# A nanobody interface on the SRCR domain of lysyl oxidase homolog 3

The target is a scavenger receptor cysteine-rich (SRCR) domain of human lysyl oxidase homolog 3. The site spans its N-terminal strand, the end of a helix and the loop that follows.

Target sequence: VRLKGGAHPGEGRVEVLKASTWGTVCDRKWDLHAASVVCRELGFGSAREALSGARMGQGMGAIHLSEVRCSGQELSLWKCPHKNITAEDCSHSQDAGVRCN

Starting nanobody (VHH) sequence: QVQLQESGGGLVQPGGSLRLSCAASGRTLKDSNSSWFRQAPGKEREFVAVAGAHYDYTFYADSVQGRFTVSRDDAKNTVYLQMNSLKPEDTAVYYCAILVLTSDGDYLLYWGQGTQVTVSA

Co-folded model of the target and the binder:
Amino acid sequence: VRLKGGAHPGEGRVEVLKASTWGTVCDRKWDLHAASVVCRELGFGSAREALSGARMGQGMGAIHLSEVRCSGQELSLWKCPHKNITAEDCSHSQDAGVRCN
Amino acid sequence: QVQLQESGGGLVQPGGSLRLSCAASGRTLKDSNSSWFRQAPGKEREFVAVAGAHYDYTFYADSVQGRFTVSRDDAKNTVYLQMNSLKPEDTAVYYCAILVLTSDGDYLLYWGQGTQVTVSA
Repeated sequence: VRLKGGAHPGEGRVEVLKASTWGTVCDRKWDLHAASVVCRELGFGSAREALSGARMGQGMGAIHLSEVRCSGQELSLWKCPHKNITAEDCSHSQDAGVRCN
Repeated sequence: QVQLQESGGGLVQPGGSLRLSCAASGRTLKDSNSSWFRQAPGKEREFVAVAGAHYDYTFYADSVQGRFTVSRDDAKNTVYLQMNSLKPEDTAVYYCAILVLTSDGDYLLYWGQGTQVTVSA
């Protein structure tokens, strides 16, 4: 996982790696539990905010994940129940972001 | 170019203590988040603790809260993990990591090589 586009360390658009290609996460069902998983995966420990509507900027290319439903204790986003993006109407105007503590 | 070297692991009895060290070279730790993760046999790597770039921020996984303390010595460019009241469940390879900003503008963790901690009755 990586963060892009934030003004400070620990904030940005969430991107995940699939098949050697970085892609974004759709903000459908995006919540603080999922943000916690990202922030912990990056060594921040906790999340301050889950961001929707591409508030940290729109990505390009693939959207890899949608409807990510984390309990908040998962070790990575890929361990959370989710949908791979296929026929779902999701665009980069819906790219998920975080602010970590 | 950045190198992280963990040390201080070993075998310890339950209830014992160990202090892990992570010496950095190739960049200063002063303005970076420094964190500890661990990976137990058959499990995925999990977050343990973080010393934030601002010295007053620390955060601990629930499983180690109150038993582990993270600290930093900027003069030695080293981060520490003091582990007290160790339990068999703390057995794992412990990794230090720092948050780095890549030339592409991405924040990613850079990892050390790990040090083994074994807590055995």

Numbering is sequential along each chain, and every change is in the binder. All structures and binding effects are model predictions, and experiments might show otherwise.

In the starting design, CDR3 lies along target Arg2, Leu3 and Lys4 and reaches Pro9, Trp22 and Leu42. CDR1, CDR2 and nearby framework residues cover the target loop from Gly43 to Ser46, while binder Glu44 forms a salt bridge with target Lys79.

## CDR3 and the N-terminal strand

The first mutant combines D104Y, D106H and Y107P. Asp104 has a backbone hydrogen bond to target Lys4, Asp106 forms salt bridges with Arg2 and Lys4, and Tyr107 pairs its backbone with Leu3 and rests on Pro9. The complex is predicted to be less tight than with the starting design. No reliable pose emerges, but two acids are removed beside a basic strand, and proline lacks the amide hydrogen often needed for backbone pairing.

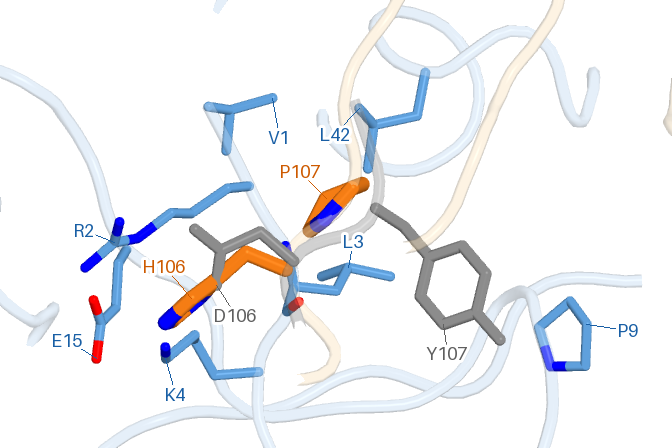
Y107P and D106H, laid onto the earlier pose near target Arg2, Leu3, Lys4 and Pro9, with old side chains gray, new ones orange and target residues blue. Only one of the repeated predictions is pictured each time, with dashes for its possible hydrogen bonds; the text counts only contacts that most of the models share.

The next carries Y57S, D104A and Y107T. Tyr57 hydrogen-bonds to target Ser46 and the Phe44 backbone and contacts Asn101, while the other two lie along the strand. Predicted affinity declines from the starting design. The binder's placement is uncertain, though trading both tyrosines for small residues plausibly costs contact surface.

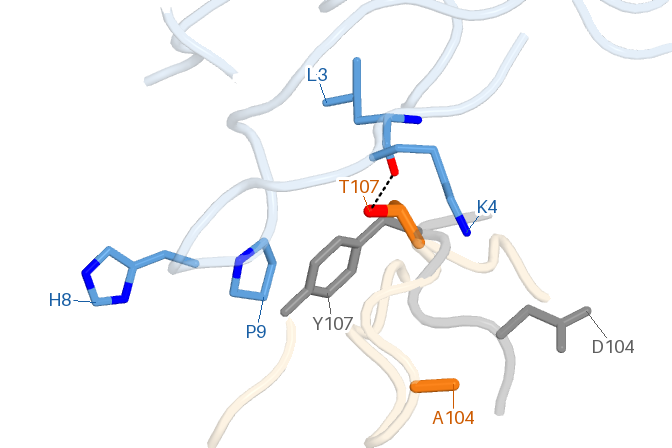
Y107T and D104A near target Leu3, Lys4, His8 and Pro9.

Y107W and L108Q replace the tyrosine on target Pro9 and a leucine touching Arg2 and Trp22. This mutant likely ranks above the starting design as a binder, and becomes the best design so far. Trp107 keeps the Leu3 pairing and covers His8 as well as Pro9, Gln108 retains only Arg2, and binder Leu99 gains contact with Pro9. The broader indole ring may suit this loop, but the two changes cannot be separated.

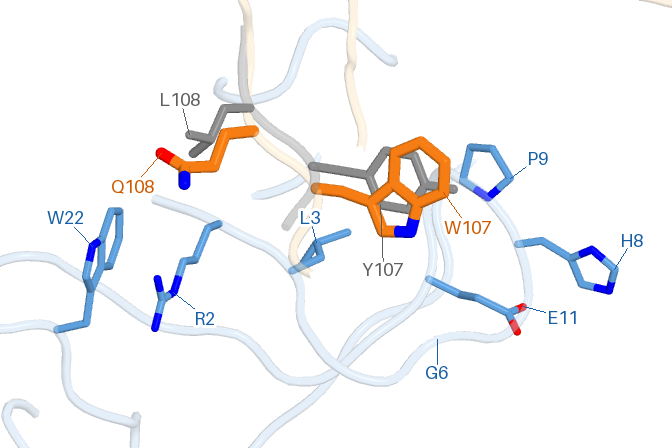
Y107W and L108Q beside target Arg2, Leu3, His8, Pro9 and Trp22.

## The Phe44 loop and the neighboring strand

Y57R and W107Y replace the tyrosine bonded to target Phe44 and Ser46 and the tryptophan over His8 and Pro9. The pair seems to hurt predicted binding badly relative to the best design so far. With no dependable pose, the loss cannot be traced to either change.

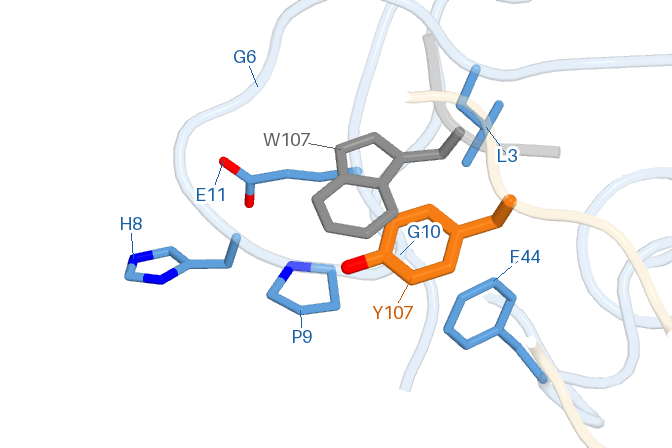
W107Y near target Leu3, His8 and Pro9.

Another mutant pairs Y57R with T102D and D106G. Tyr57 sits at the Phe44 loop as before, Thr102 has no stable contact, and Asp106 touches target Lys4 and forms a salt bridge with Arg2. As modeled, these changes greatly enhance binding, and all are carried forward.

Arg57 keeps the Phe44 backbone bond and the Asn101 contact but not the bond to Ser46. Asp102 and the existing Asp104 now both form salt bridges with target Arg2, Gly106 only grazes the strand, and Trp107 leaves His8. The gain may come from better-placed negative charge, with glycine giving the loop room to adjust. Y57R has now appeared in both a large loss and a large gain, so its effect probably depends on the accompanying changes.

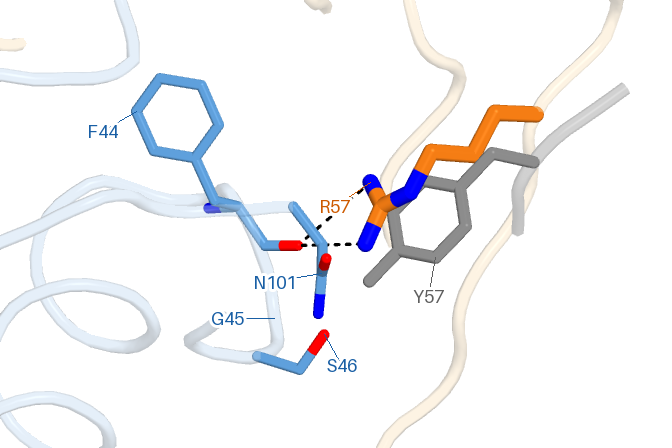
Y57R beside target Phe44, Gly45, Ser46 and Asn101.

F59K and L99W alter two hydrophobic contacts: Phe59 lies on target Gly45 and Ser46, and Leu99 on Pro9 and Phe44. The complex is predicted to be far less tight than with the best design so far. The pose is unresolved, but lysine offers no flat face to the loop, and tryptophan may be too large for the space leucine fills.

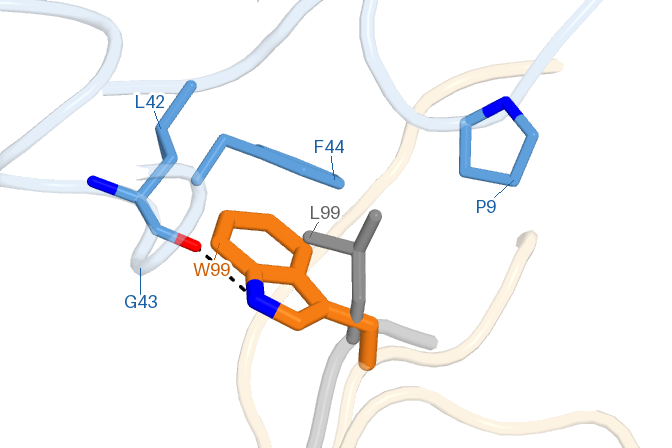
L99W near target Pro9, Leu42, Gly43 and Phe44.

R57L, D102E and L109F come next. Arg57 bonds to the target Phe44 backbone, Asp102 pairs with Arg2, and Leu109 contacts Leu42. Predicted affinity falls sharply. No credible pose is available to explain this. Leucine's side chain cannot hydrogen-bond, glutamate holds its charge farther out, and phenylalanine adds bulk, any of which could matter.

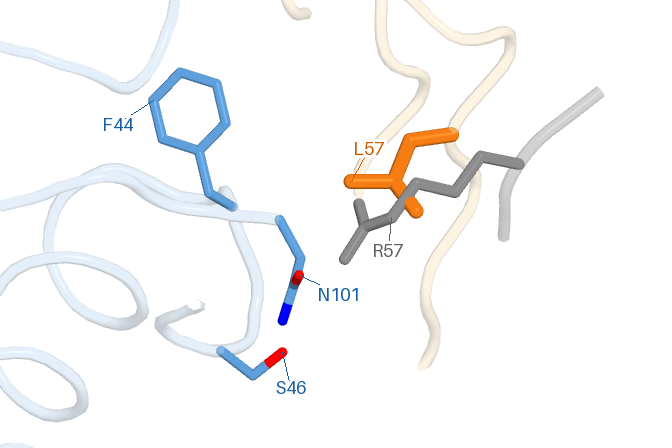
R57L near target Phe44, Ser46 and Asn101.

S35N and R57S change a serine against target Gly43 and the arginine at Phe44 and Asn101. The mutant likely ranks far below the best design so far. Asn35 still touches Gly43, whereas Ser57 makes no lasting contact. Serine is probably too short to reach, although a cost from the larger Asn35 is also possible.

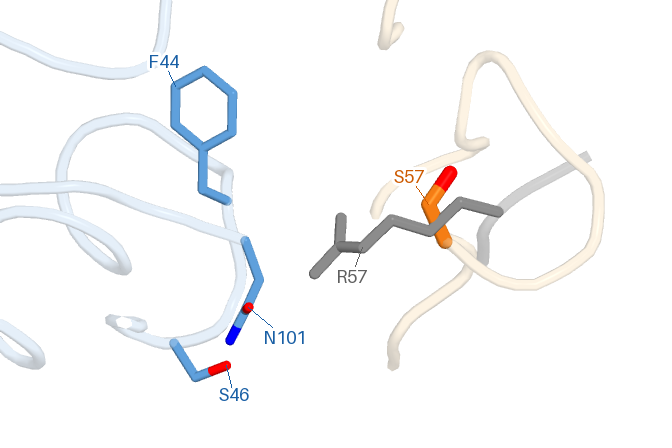
R57S near target Phe44, Ser46 and Asn101.

R57T and D102Q replace the same arginine and the aspartate paired with target Arg2. They seem to hurt predicted binding. Neither new residue holds a contact, which suggests that polarity alone cannot stand in for reach at position 57 or charge at 102.

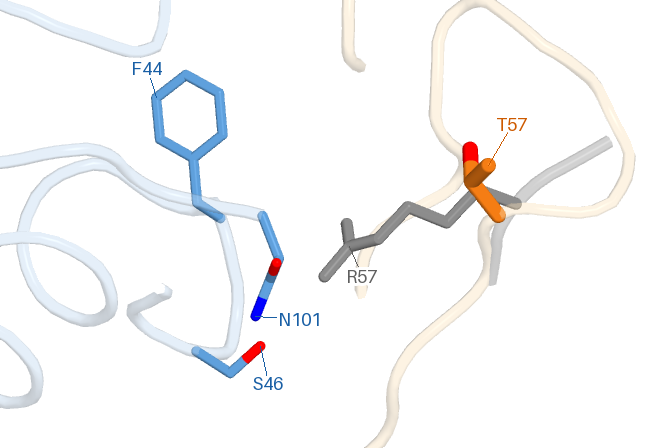
R57T near target Phe44, Ser46 and Asn101.

S32H, S34M and G52F change CDR1 and CDR2 residues that have no stable contact with the target. In the model they enhance binding, and this mutant becomes the best design so far. Phe52 settles against target Phe44 and Asn101, while His32 and Met34 make no steady contact. Binder Ser35 leaves Gly43, and Arg57 trades its earlier contacts for a hydrogen bond to the Asn101 backbone. The new aromatic contact is the most visible explanation, but the CDR1 changes could contribute by shaping the binder.

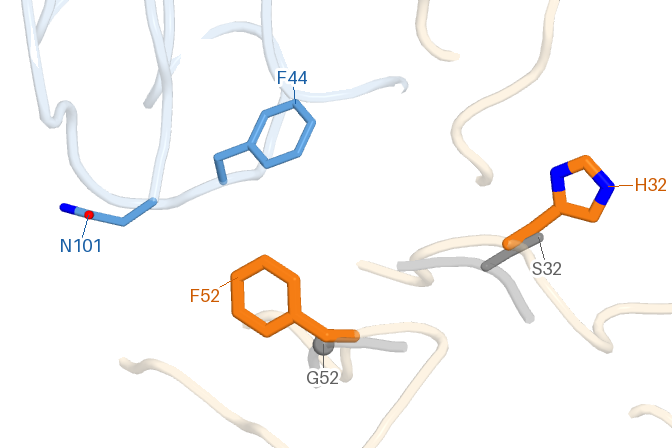
G52F and S32H, with target Phe44 and Asn101.

R57N, L99S and G105W replace the arginine bonded to target Asn101, the leucine on Phe44 and a glycine that skims Leu3 and Lys4. The complex is predicted to be far less tight than with the best design so far. No pose can be trusted, but serine would remove nonpolar cover from Phe44, asparagine has less reach, and tryptophan may crowd the strand.

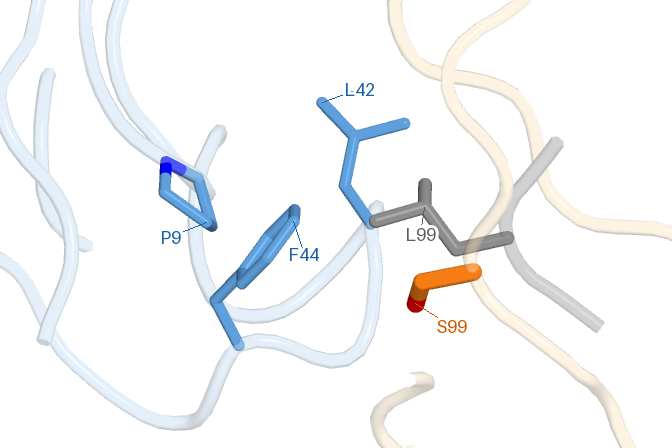
L99S near target Pro9, Leu42 and Phe44.

N33L, F59L and W107Y alter an asparagine just brushing target Phe44, the ring on Gly45 and Ser46, and the tryptophan at Leu3 and Pro9. Predicted affinity declines. Leu33 gains contact with Gly43 and Phe44, Leu59 loses Ser46, and Tyr107 keeps the Leu3 pairing and the Pro9 contact. Smaller surfaces at 59 and 107 may outweigh the gain at 33, though the contacts do not settle this.

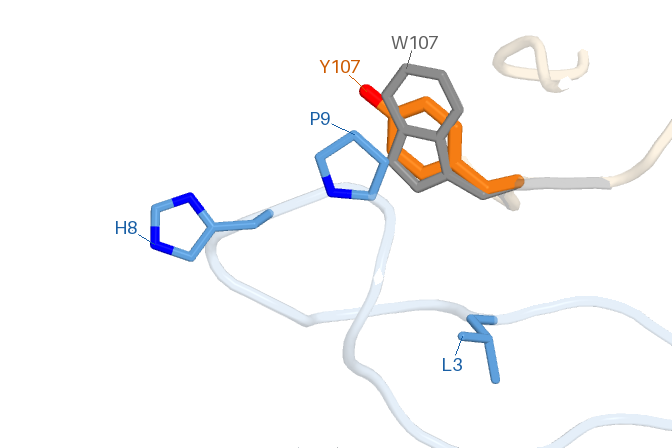
W107Y beside target Leu3, His8 and Pro9.

## CDR3 around Arg2 and Trp22

D102H, G105R and Q108P replace the aspartate paired with target Arg2, the glycine near Leu3 and Lys4, and the glutamine that now touches both Arg2 and Trp22. The mutant likely ranks far below the best design so far. Its pose is uncertain, but it removes an acid and adds a base beside a positive strand, while proline may distort the neighboring backbone pairing.

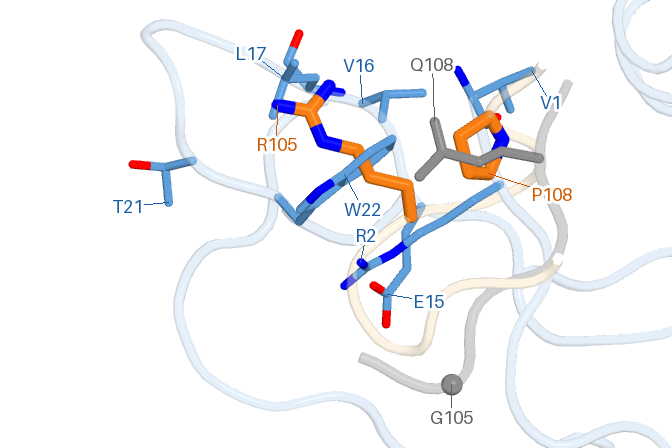
Q108P and G105R, laid onto the earlier pose near target Val1, Arg2 and Trp22.

D102Y, W107V and Q108V affect the salt bridge to target Arg2, the contacts with Leu3 and Pro9, and those with Arg2 and Trp22. The changes seem to hurt predicted binding severely. The model cannot place the binder with confidence. Loss of the charge at 102 and the ring at 107 are both plausible causes.

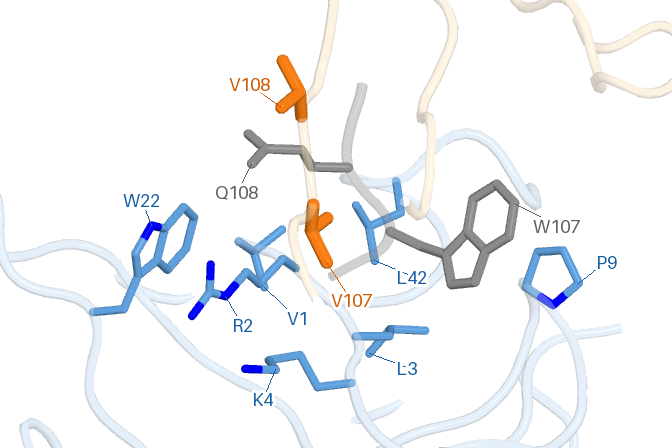
W107V and Q108V, laid onto the earlier pose near target Arg2, Leu3, Pro9 and Trp22.

## The helix end at Leu42 and Gly43

R57A, D102S and L109G shorten the side chains that meet target Asn101, Arg2 and Leu42, respectively. As modeled, they strongly impair binding. No reliable pose results, and the truncations would be expected to remove a hydrogen bond, a salt bridge and a hydrophobic contact together.

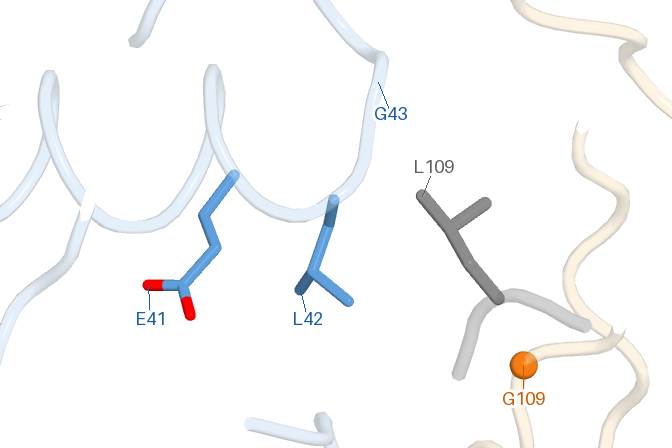
L109G, laid onto the earlier pose near target Glu41, Leu42 and Gly43.

V50N, G106R and L109I replace a valine on target Gly43, a glycine grazing Arg2, Leu3 and Lys4, and the leucine on Leu42. The complex is predicted to be far less tight than with the best design so far. Without a settled pose the cause is open, but Arg106 would face like charges, Asn50 puts a polar group into a close contact, and isoleucine branches differently from leucine.

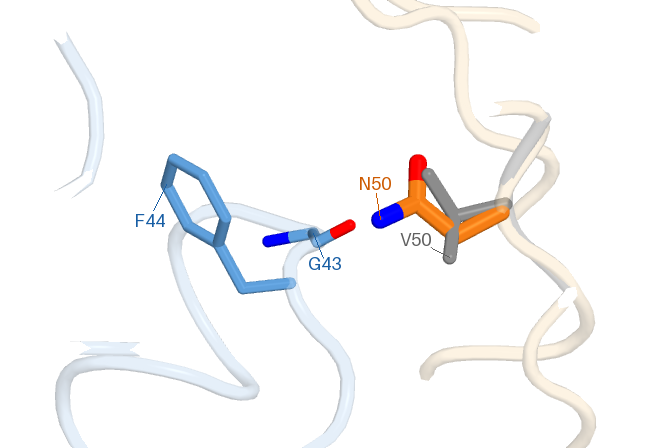
V50N, laid onto the earlier pose near target Gly43 and Phe44.

## The complete interface

The best design overall carries S32H, S34M, G52F, Y57R, T102D, D106G, Y107W and L108Q. It is predicted to bind far better than the starting design, with a confidently modeled interface.

Final sequence: QVQLQESGGGLVQPGGSLRLSCAASGRTLKDHNMSWFRQAPGKEREFVAVAFAHYDRTFYADSVQGRFTVSRDDAKNTVYLQMNSLKPEDTAVYYCAILVLDSDGGWQLYWGQGTQVTVSA

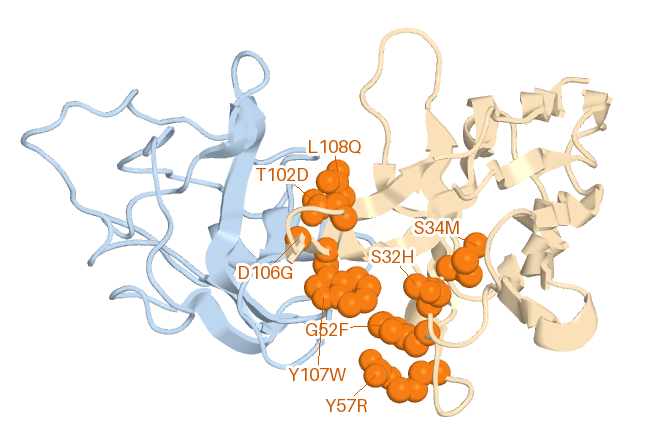
The whole final complex, with the target pale blue, the binder pale orange and side chains that differ from the start as orange spheres.

Since every mutant combines changes, the preferences at single positions are inferences. Along the target's basic strand, the predictions favor aspartates at binder positions 102 and 104, both paired with Arg2, and glycines at 105 and 106. They also favor a large aromatic residue at 107, preferably tryptophan, that covers Pro9 while its backbone pairs with Leu3. Binder Gln108 fits beside Arg2 and Trp22.

Across target Leu42 to Ser46, the predictions favor a fitted nonpolar surface: binder Leu109 on Leu42, Val50 on Gly43, Phe52 and Leu99 on Phe44, and Phe59 on Gly45 and Ser46. Position 57 appears to suit a long hydrogen-bonding side chain, here an arginine reaching target Asn101. The binder's framework residues Phe37, Glu44, Glu46 and Phe47 complete the interface, including the salt bridge to target Lys79, and remain untested.

The predictions disfavor positive charge or bulk at binder position 105, arginine at 106, proline at 107 or 108, and short side chains at 57. Every mutant that replaces Asp102, Leu99 or Leu109 is also predicted to bind worse, even when the replacement is as similar as glutamate for aspartate or isoleucine for leucine.